# Designing a minibinder for a SET domain methyltransferase

The target is SET domain-containing protein-lysine N-methyltransferase.

Target sequence: MNKDIIVKKSKINKKGVFAARDFNKGEVVLKWNPKILEKSEVQKLKDSQKHYLYENGKDKYFLMQSPEKFVNHSCEANTQVKNSCDVAVRDIKKGEEITSDYGKGGSISFVCQCGSKNCRGVIK

Starting binder: QNYDRALVREAARRPGMSEERLLRAMRELSRDAPIVRIELPSDDDPDGPPVLIDADGRRYAVAPNNRR

Modelled complex:
């Protein structure tokens, strides 16, 4: 059990990941533990499963699991992706929602609902 | 254009989303190519995001719950 984060109801979406302690800038907040799939296995997935698929760029795909699959988007995200981890880009206080900028991976276009003051509304 | 106001309202039924916010986003997206279709989630994934589709076939998830 990861004592550093909690999955619970979020204002951004049905579930979110929240800090259970303070994190310093640069700290690993969450190390992913995905199921690793080959391209042929991806073609057999249902659409609902494909929503949690993260492509690592070498014909290997990560099927994201709890808790990493519940990290929500924010236009003012407090983590960035490095080496299959969510790494704090600033100090994060206990109780804050852990967020990532889905657009900085370059793979998804979407209408955003994050609620930040600088929310762009649309990510292309 | 293959959608009406009722379909927009249904696509906006997600936390933090509203019909007004979605319409604004659709107007912004339509600057490049008009939004012509809205796909609601399938029965296999009723909690999945609705998808907007423009005239060029580009797809935009509405309030997605994953980071693909």
């Amino acid at each position: 059990m990861n004592k550093d984060i909690i999955v619970k109801k979020s204002k951004i979406n049905k579930k979110g990941v929240f800090a259970a302690r303070d994190f310093n800038k640069g700290e690993v907040v969450l190390k992913w533990n995905p199921k690793i799939l080959e391209k042929s296995e991806v073609q057999k997935l249902k659409d609902s499963q494909k929503h949690y698929l993260y492509e690592n760029g070498k014909d290997k795909y990560f099927l994201m699991q709890s808790p990493e699959k519940f990290v929500n988007h924010s236009c003012e995200a407090n983590t960035q992706v490095k080496n299959s981890c969510d790494v704090a880009v600033r100090d994060i206080k206990k109780g804050e929602e852990i967020t990532s900028d889905y657009g900085k991976g370059g793979s998804i276009s979407f209408v955003c609902q994050c609620g930040s003051k600088n929310c762009r509304g649309v990510i292309k | 254009q293959n959608y009406d106001r009722a379909l927009v309202r249904e696509a906006a039924r997600r936390p933090g989303m509203s019909e007004e916010r979605l319409l604004r986003a659709m107007r912004e997206l339509s600057r490049d190519a008009p939004i012509v279709r809205i796909e609601l989630p399938s029965d296999d994934d009723p909690d999945g995001p609705p998808v907007l589709i423009d005239a060029d076939g580009r797809r935009y998830a509405v309030a997605p719950n994953n980071r693909r």

All structures here are predicted, and every binding outcome is computed from their interfaces rather than measured.

## Round 1: L to I at position 29, A to L at 61, N to R at 66

Problem: What do these changes to helix 2, strand 3 and the tail loop do?

Solution: By the model, this variant is more likely to bind than the start, and it becomes the incumbent. A credible pose emerges: binder I29 rests on target V122, L61 pairs its backbone with target S109 and V111, and R66 makes a backbone hydrogen bond to target Y102. No single change can claim the credit.

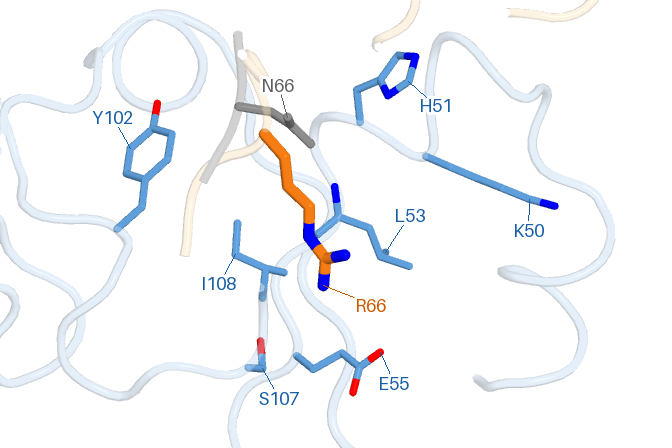
N to R at position 66 near target H51 and Y102, with the old side chain gray, the new orange and target residues blue. Only one of the repeated predictions is pictured each time, with dashes for its possible hydrogen bonds; the description keeps to bonds found in a majority of the models.

## Round 2: E to R at position 28, D to N at 32, Y to R at 60

Problem: How does making helix 2 and strand 3 more positive fare?

Solution: Predicted binding is far less likely, with no reliable pose. Binder E28 and Y60 lie against target V122 in the incumbent, and D32 forms a salt bridge with target K124. Removing acids and adding arginines near that lysine plausibly turns attraction into repulsion.

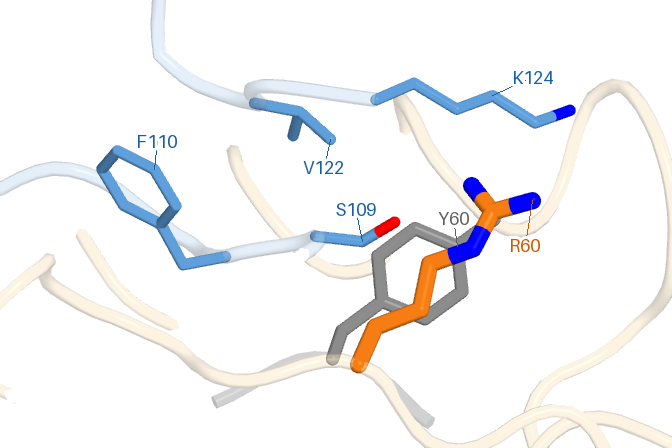
Y to R at position 60, overlaid on the earlier pose near target S109, V122 and K124.

## Round 3: L to Y at position 61

Problem: Does an aromatic ring here on strand 3 matter?

Solution: The model finds binding about as likely, so leucine stays. Tyrosine adds contact with target H51 and I108 while keeping the backbone bonds, which suggests the backbone does the main work here.

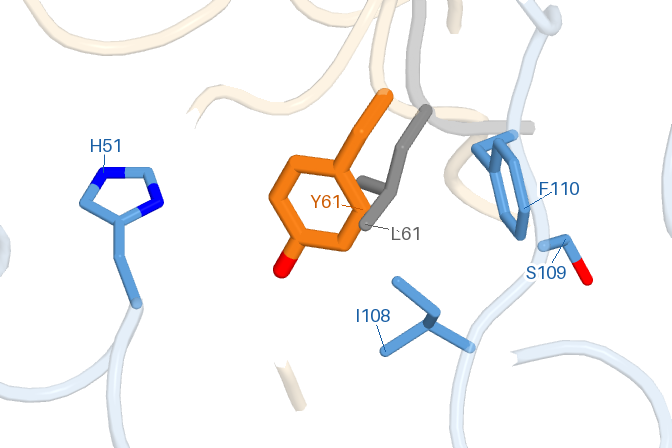
L to Y at position 61 beside target H51 and I108.

## Round 4: R to V at position 21, D to N at 32, D to L at 47

Problem: What follows from removing charges in helix 2 and a loop?

Solution: The variant is much less likely to bind, by the model, and its placement is uncertain. Valine cannot reproduce binder R21's hydrogen bond to the backbone of target C112. Neutral replacements for binder D32 and D47 also forfeit salt bridges to target K124 and K14, respectively.

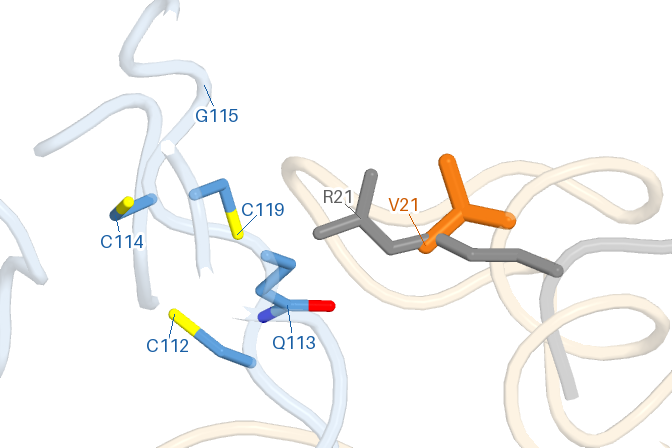
R to V at position 21 near target C112 and Q113.

## Round 5: E to D at position 28, D to P at 32, D to S at 47

Problem: What if one helix 2 acid shortens and two other acids go?

Solution: Modelled binding becomes far less likely, and no dependable pose remains. The same two salt bridges lose their acids, and proline may also distort helix 2.

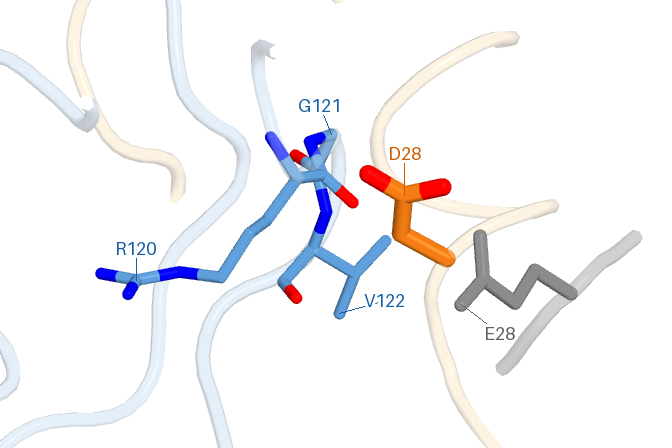
E to D at position 28, overlaid on the earlier pose near target R120 and V122.

## Round 6: R to N at position 21, R to Q at 59, P to I at 64

Problem: How does replacing two arginines and a tail proline play out?

Solution: The model rates binding less likely and cannot place the binder with confidence. Binder R59 only grazes target S109, so losing R21's reach to target C112 or P64's fit against target F110 seems the likelier cause.

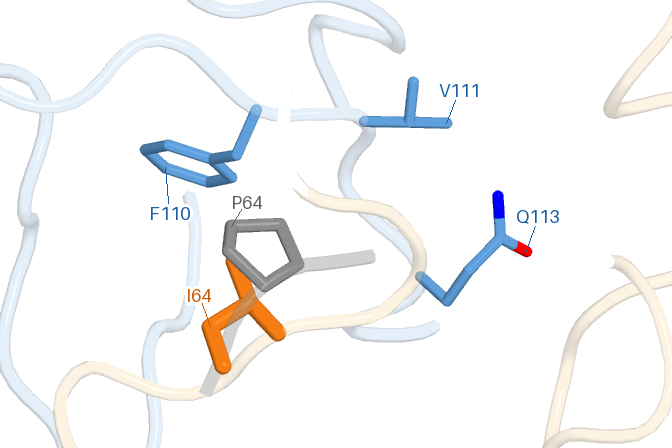
P to I at position 64 near target F110, V111 and Q113.

## Round 7: I to L at position 29, L to P at 61, A to Y at 63

Problem: What comes of a helix leucine, a strand proline and a loop tyrosine?

Solution: Binding is less likely in the prediction, which offers no firm pose. Binder L61 and A63 both bond backbone to backbone with target V111. Proline lacks an amide hydrogen and probably disrupts this pairing.

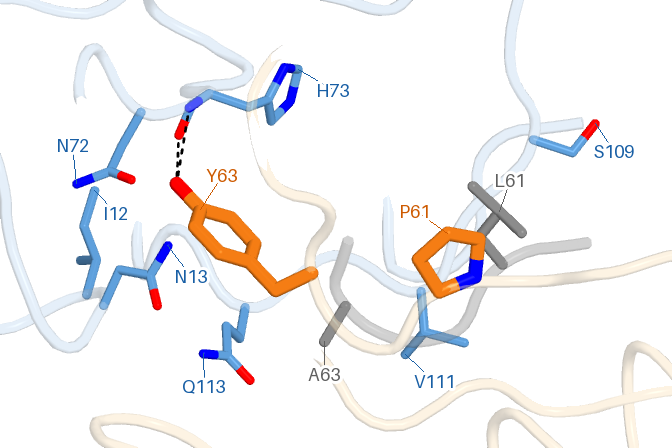
A to Y at position 63 and L to P at 61 near target I12, S109 and V111.

## Round 8: R to T at position 21, A to W at 25, R to Q at 58

Problem: What happens with two fewer arginines and a large ring on helix 2?

Solution: The computed chance of binding falls, and the pose becomes unreliable. Binder A25 sits against target V111, where tryptophan may not fit, and threonine may be too short to reach target C112 as R21 does.

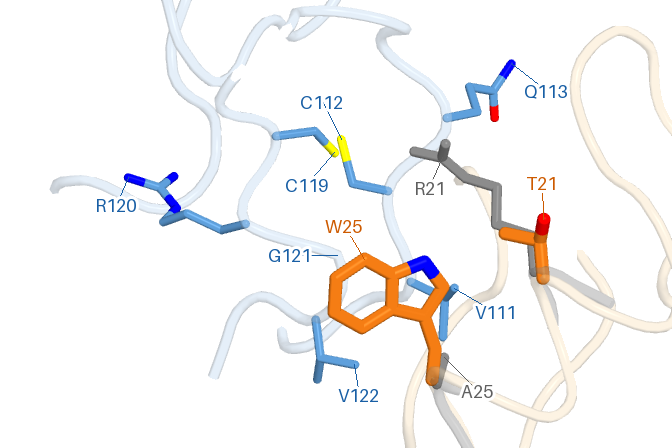
A to W at position 25 and R to T at 21, overlaid on the earlier pose near target V111 and C112.

## Round 9: A to M at position 25, A to L at 63, R to Q at 68

Problem: What if two alanines grow and the terminal side chain turns neutral?

Solution: This design is less likely to bind, by the model, and lacks a convincing pose. The larger side chains could crowd target V111, while binder R68's hydrogen bond to target S107 may be missed.

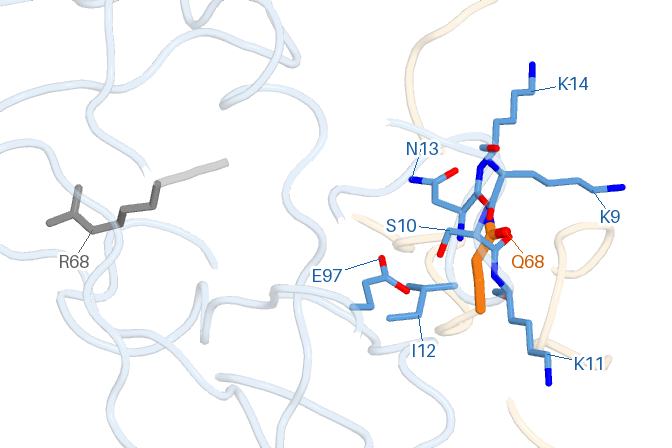
R to Q at position 68, overlaid on the earlier pose near target K11, N13 and K14.

## Round 10: L to P at position 61, A to Y at 63, N to R at 65

Problem: How do the proline and tyrosine fare alongside a tail arginine?

Solution: The model judges binding less likely, with no trustworthy pose. Proline in the pairing strand is again a suspect, although replacing binder N65, which hydrogen-bonds to target Y52, may contribute.

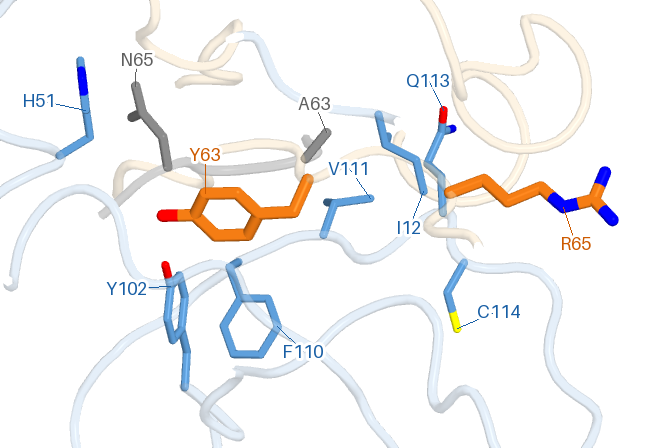
A to Y at position 63 and N to R at 65 near target I12, H51 and F110.

## Round 11: P to M at position 64

Problem: What does a flexible side chain do at this tail position?

Solution: It makes predicted binding less likely and leaves the pose in doubt. Binder P64 nestles against target F110, and its rigid ring may set a loop shape that neither methionine nor isoleucine holds.

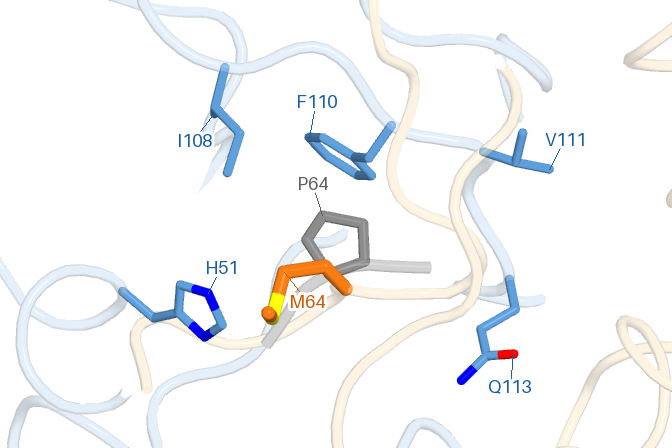
P to M at position 64 near target I108 and F110.

## Round 12: A to V at position 63

Problem: How does a small branched residue fare just beyond strand 3?

Solution: By the model, the variant is less likely to bind and has no settled pose. Binder A63 touches target Q113 and pairs with target V111. Valine branches close to the backbone, which might disturb that pairing.

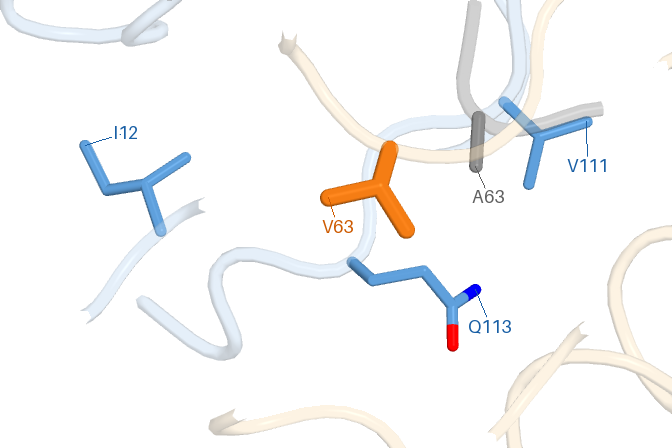
A to V at position 63 near target I12, V111 and Q113.

## Round 13: P to V at position 15, I to L at 29, A to Y at 63

Problem: What does the loop tyrosine do alongside changes in helices 1 and 2?

Solution: The modelled likelihood of binding is about the same, and the incumbent stays. Binder Y63 keeps the backbone pairing and reaches target I12 and C112, while L29 still meets target V122. Losses, including binder P15's backbone bond to target Q113, may offset the gains. Tolerance of tyrosine here further implicates proline in rounds 7 and 10.

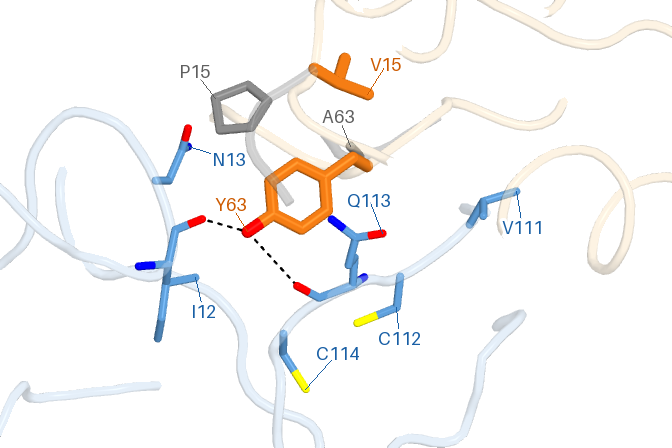
A to Y at position 63 and P to V at 15 near target I12, C112 and Q113.

## Round 14: M to S at position 17, S to Y at 42, D to R at 45

Problem: What is the effect of these three loop changes?

Solution: Binding is predicted to be about equally likely, so none is kept. Binder position 17 lets go of target V111 and Q113, position 45 leaves target S48 and H51, and position 42 makes no lasting contact either way. New hydrogen bonds from binder S18 and R21 to target Q113 may compensate.

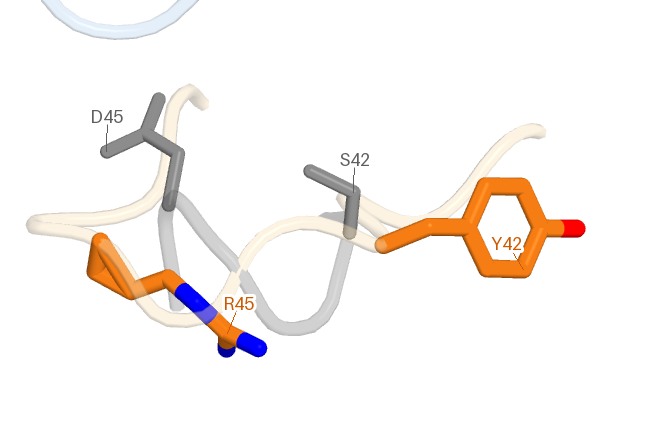
D to R at position 45 and S to Y at 42, with the old binder overlaid on the new pose and no target residue close enough to draw.

## Round 15: A to W at position 63

Problem: What does the largest side chain do in this loop?

Solution: The design is far more likely to bind, by the model, and becomes the incumbent. Binder W63 preserves the pairing with target V111, spreads across target I12, H73, F110, C112, Q113 and C114, and hydrogen-bonds to the Q113 backbone. Its broad, flat ring apparently covers a surface that valine and leucine cannot span and tyrosine only partly fills.

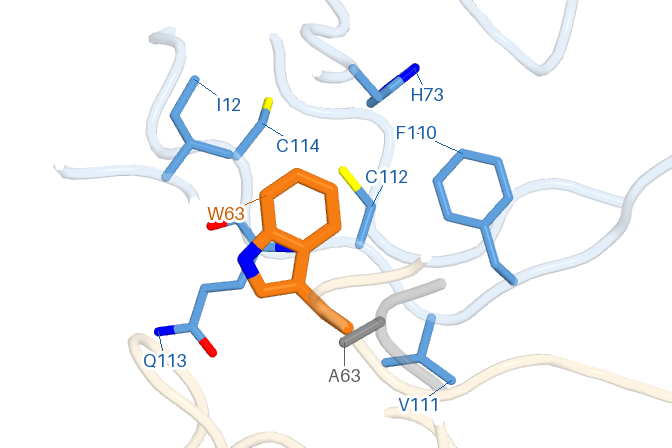
A to W at position 63 among target I12, H73, F110 and Q113.

## Round 16: R to N at position 66

Problem: What if this tail position returns to its starting residue?

Solution: The reversal makes modelled binding less likely, so arginine stays. Binder R66 lies along target H51 and Y52, whereas asparagine contacts target Y52, F70 and N72. Binder W63 also loses its hydrogen bond to target Q113, and R21 leaves target G121, so the cost may arise indirectly.

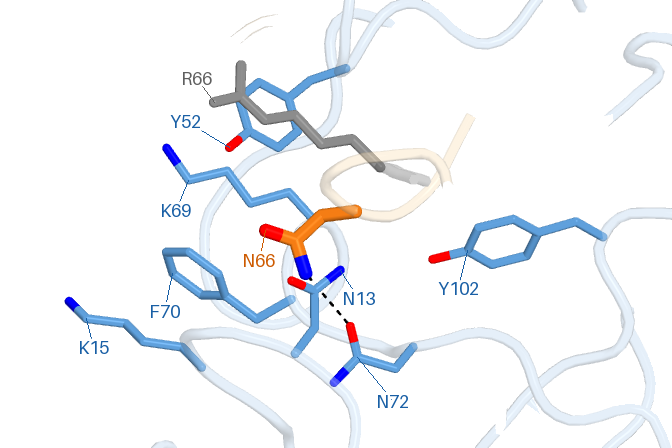
R to N at position 66 near target Y52, F70 and N72.

## Round 17: P to A at position 15, N to L at 65, R to P at 67

Problem: How does a less polar tail fare with an alanine in helix 1?

Solution: The model considers binding more likely, and all three changes pass into the incumbent. The pose shifts: binder A15 gains a backbone bond to target Q113, L65 meets target H51 and Y52, and P67 meets target Y102 and I108. Binder R66 takes over R67's former site by target W32 and Y102, including the salt bridge to target D86. Adding nonpolar packing while keeping an arginine there may explain the gain.

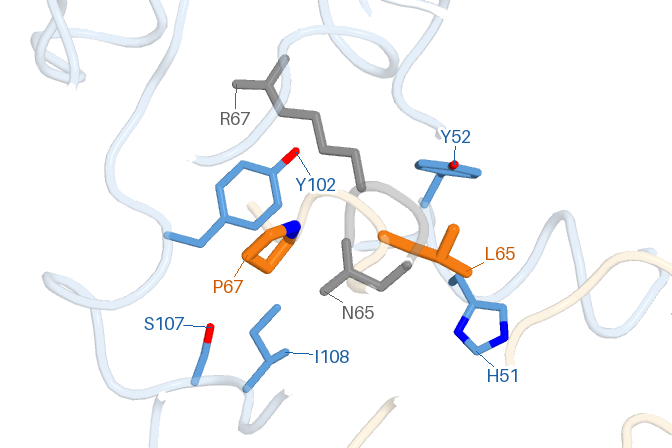
R to P at position 67 and N to L at 65 near target H51, Y52 and Y102, with the old binder overlaid on the new pose.

## Round 18: D to L at position 32, D to G at 45, R to E at 68

Problem: What follows from removing two acids and reversing a tail charge?

Solution: The predicted chance of binding drops sharply, and no clear pose survives. In the incumbent, binder D32 pairs with target K124, D45 touches target S48, and R68 rests on target Y54. Every variant lacking D32 suffers a large drop, which implicates its salt bridge, though none changes it alone.

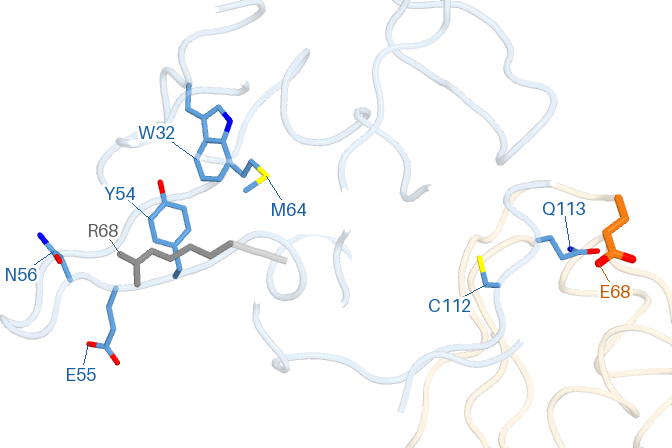
R to E at position 68, overlaid on the earlier pose near target Y54 and E55.

## Round 19: A to N at position 15

Problem: How does a small polar side chain suit helix 1?

Solution: The variant is far less likely to bind, by the model, so alanine stays. The backbone bond to target Q113 persists, while binder D44 loses contact with target D47, and R66 with target K69. These modest differences do not explain so large a fall.

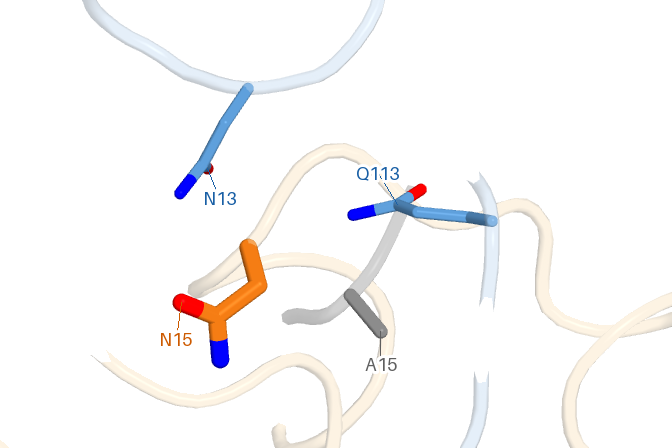
A to N at position 15 near target N13 and Q113.

## The resulting design

The best design is the round 17 incumbent, which carries the changes from rounds 1, 15 and 17. By the model, it is far more likely to bind than the start.

Final sequence: QNYDRALVREAARRAGMSEERLLRAMREISRDAPIVRIELPSDDDPDGPPVLIDADGRRYLVWPLRPR

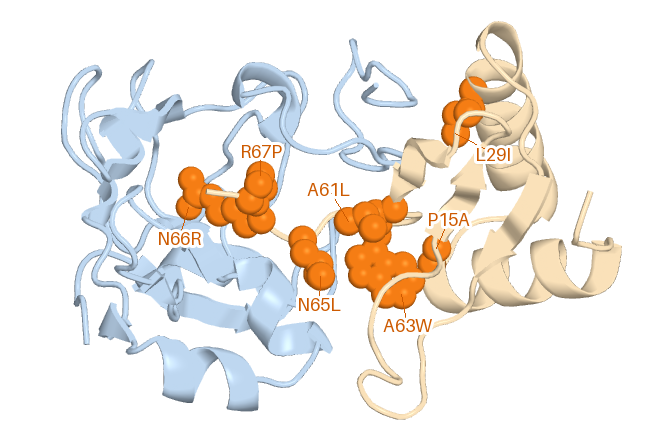
The final complex, with the target pale blue, the binder pale orange and side chains that differ from the start as orange spheres.

## What this target wants

The predictions favor a binder strand whose backbone pairs with target S109 and V111, with leucine or tyrosine at position 61. Tryptophan at binder position 63 gives the clearest single gain, although after the pose shifts it lies against target K14 instead of its earlier partners.

In the binder's tail, they favor proline at 64 against target F110 and arginine at 66, which ends up beside target D86. Nonpolar L65 and P67 meet the target's aromatic residues, but are supported only as part of a group of changes.

On the binder's helices, the favored pattern is alanine at 15, arginine at 21 reaching target C112, a small residue at 25, isoleucine or leucine at 29 against target V122, and an acid at 32 facing target K124. Of these positions, only 15 is tested alone.

The predictions argue against asparagine at 15 or 66, valine at 63 and methionine at 64. With less certainty, they also discourage proline at 61, bulk at 25 and removing the charge at 32.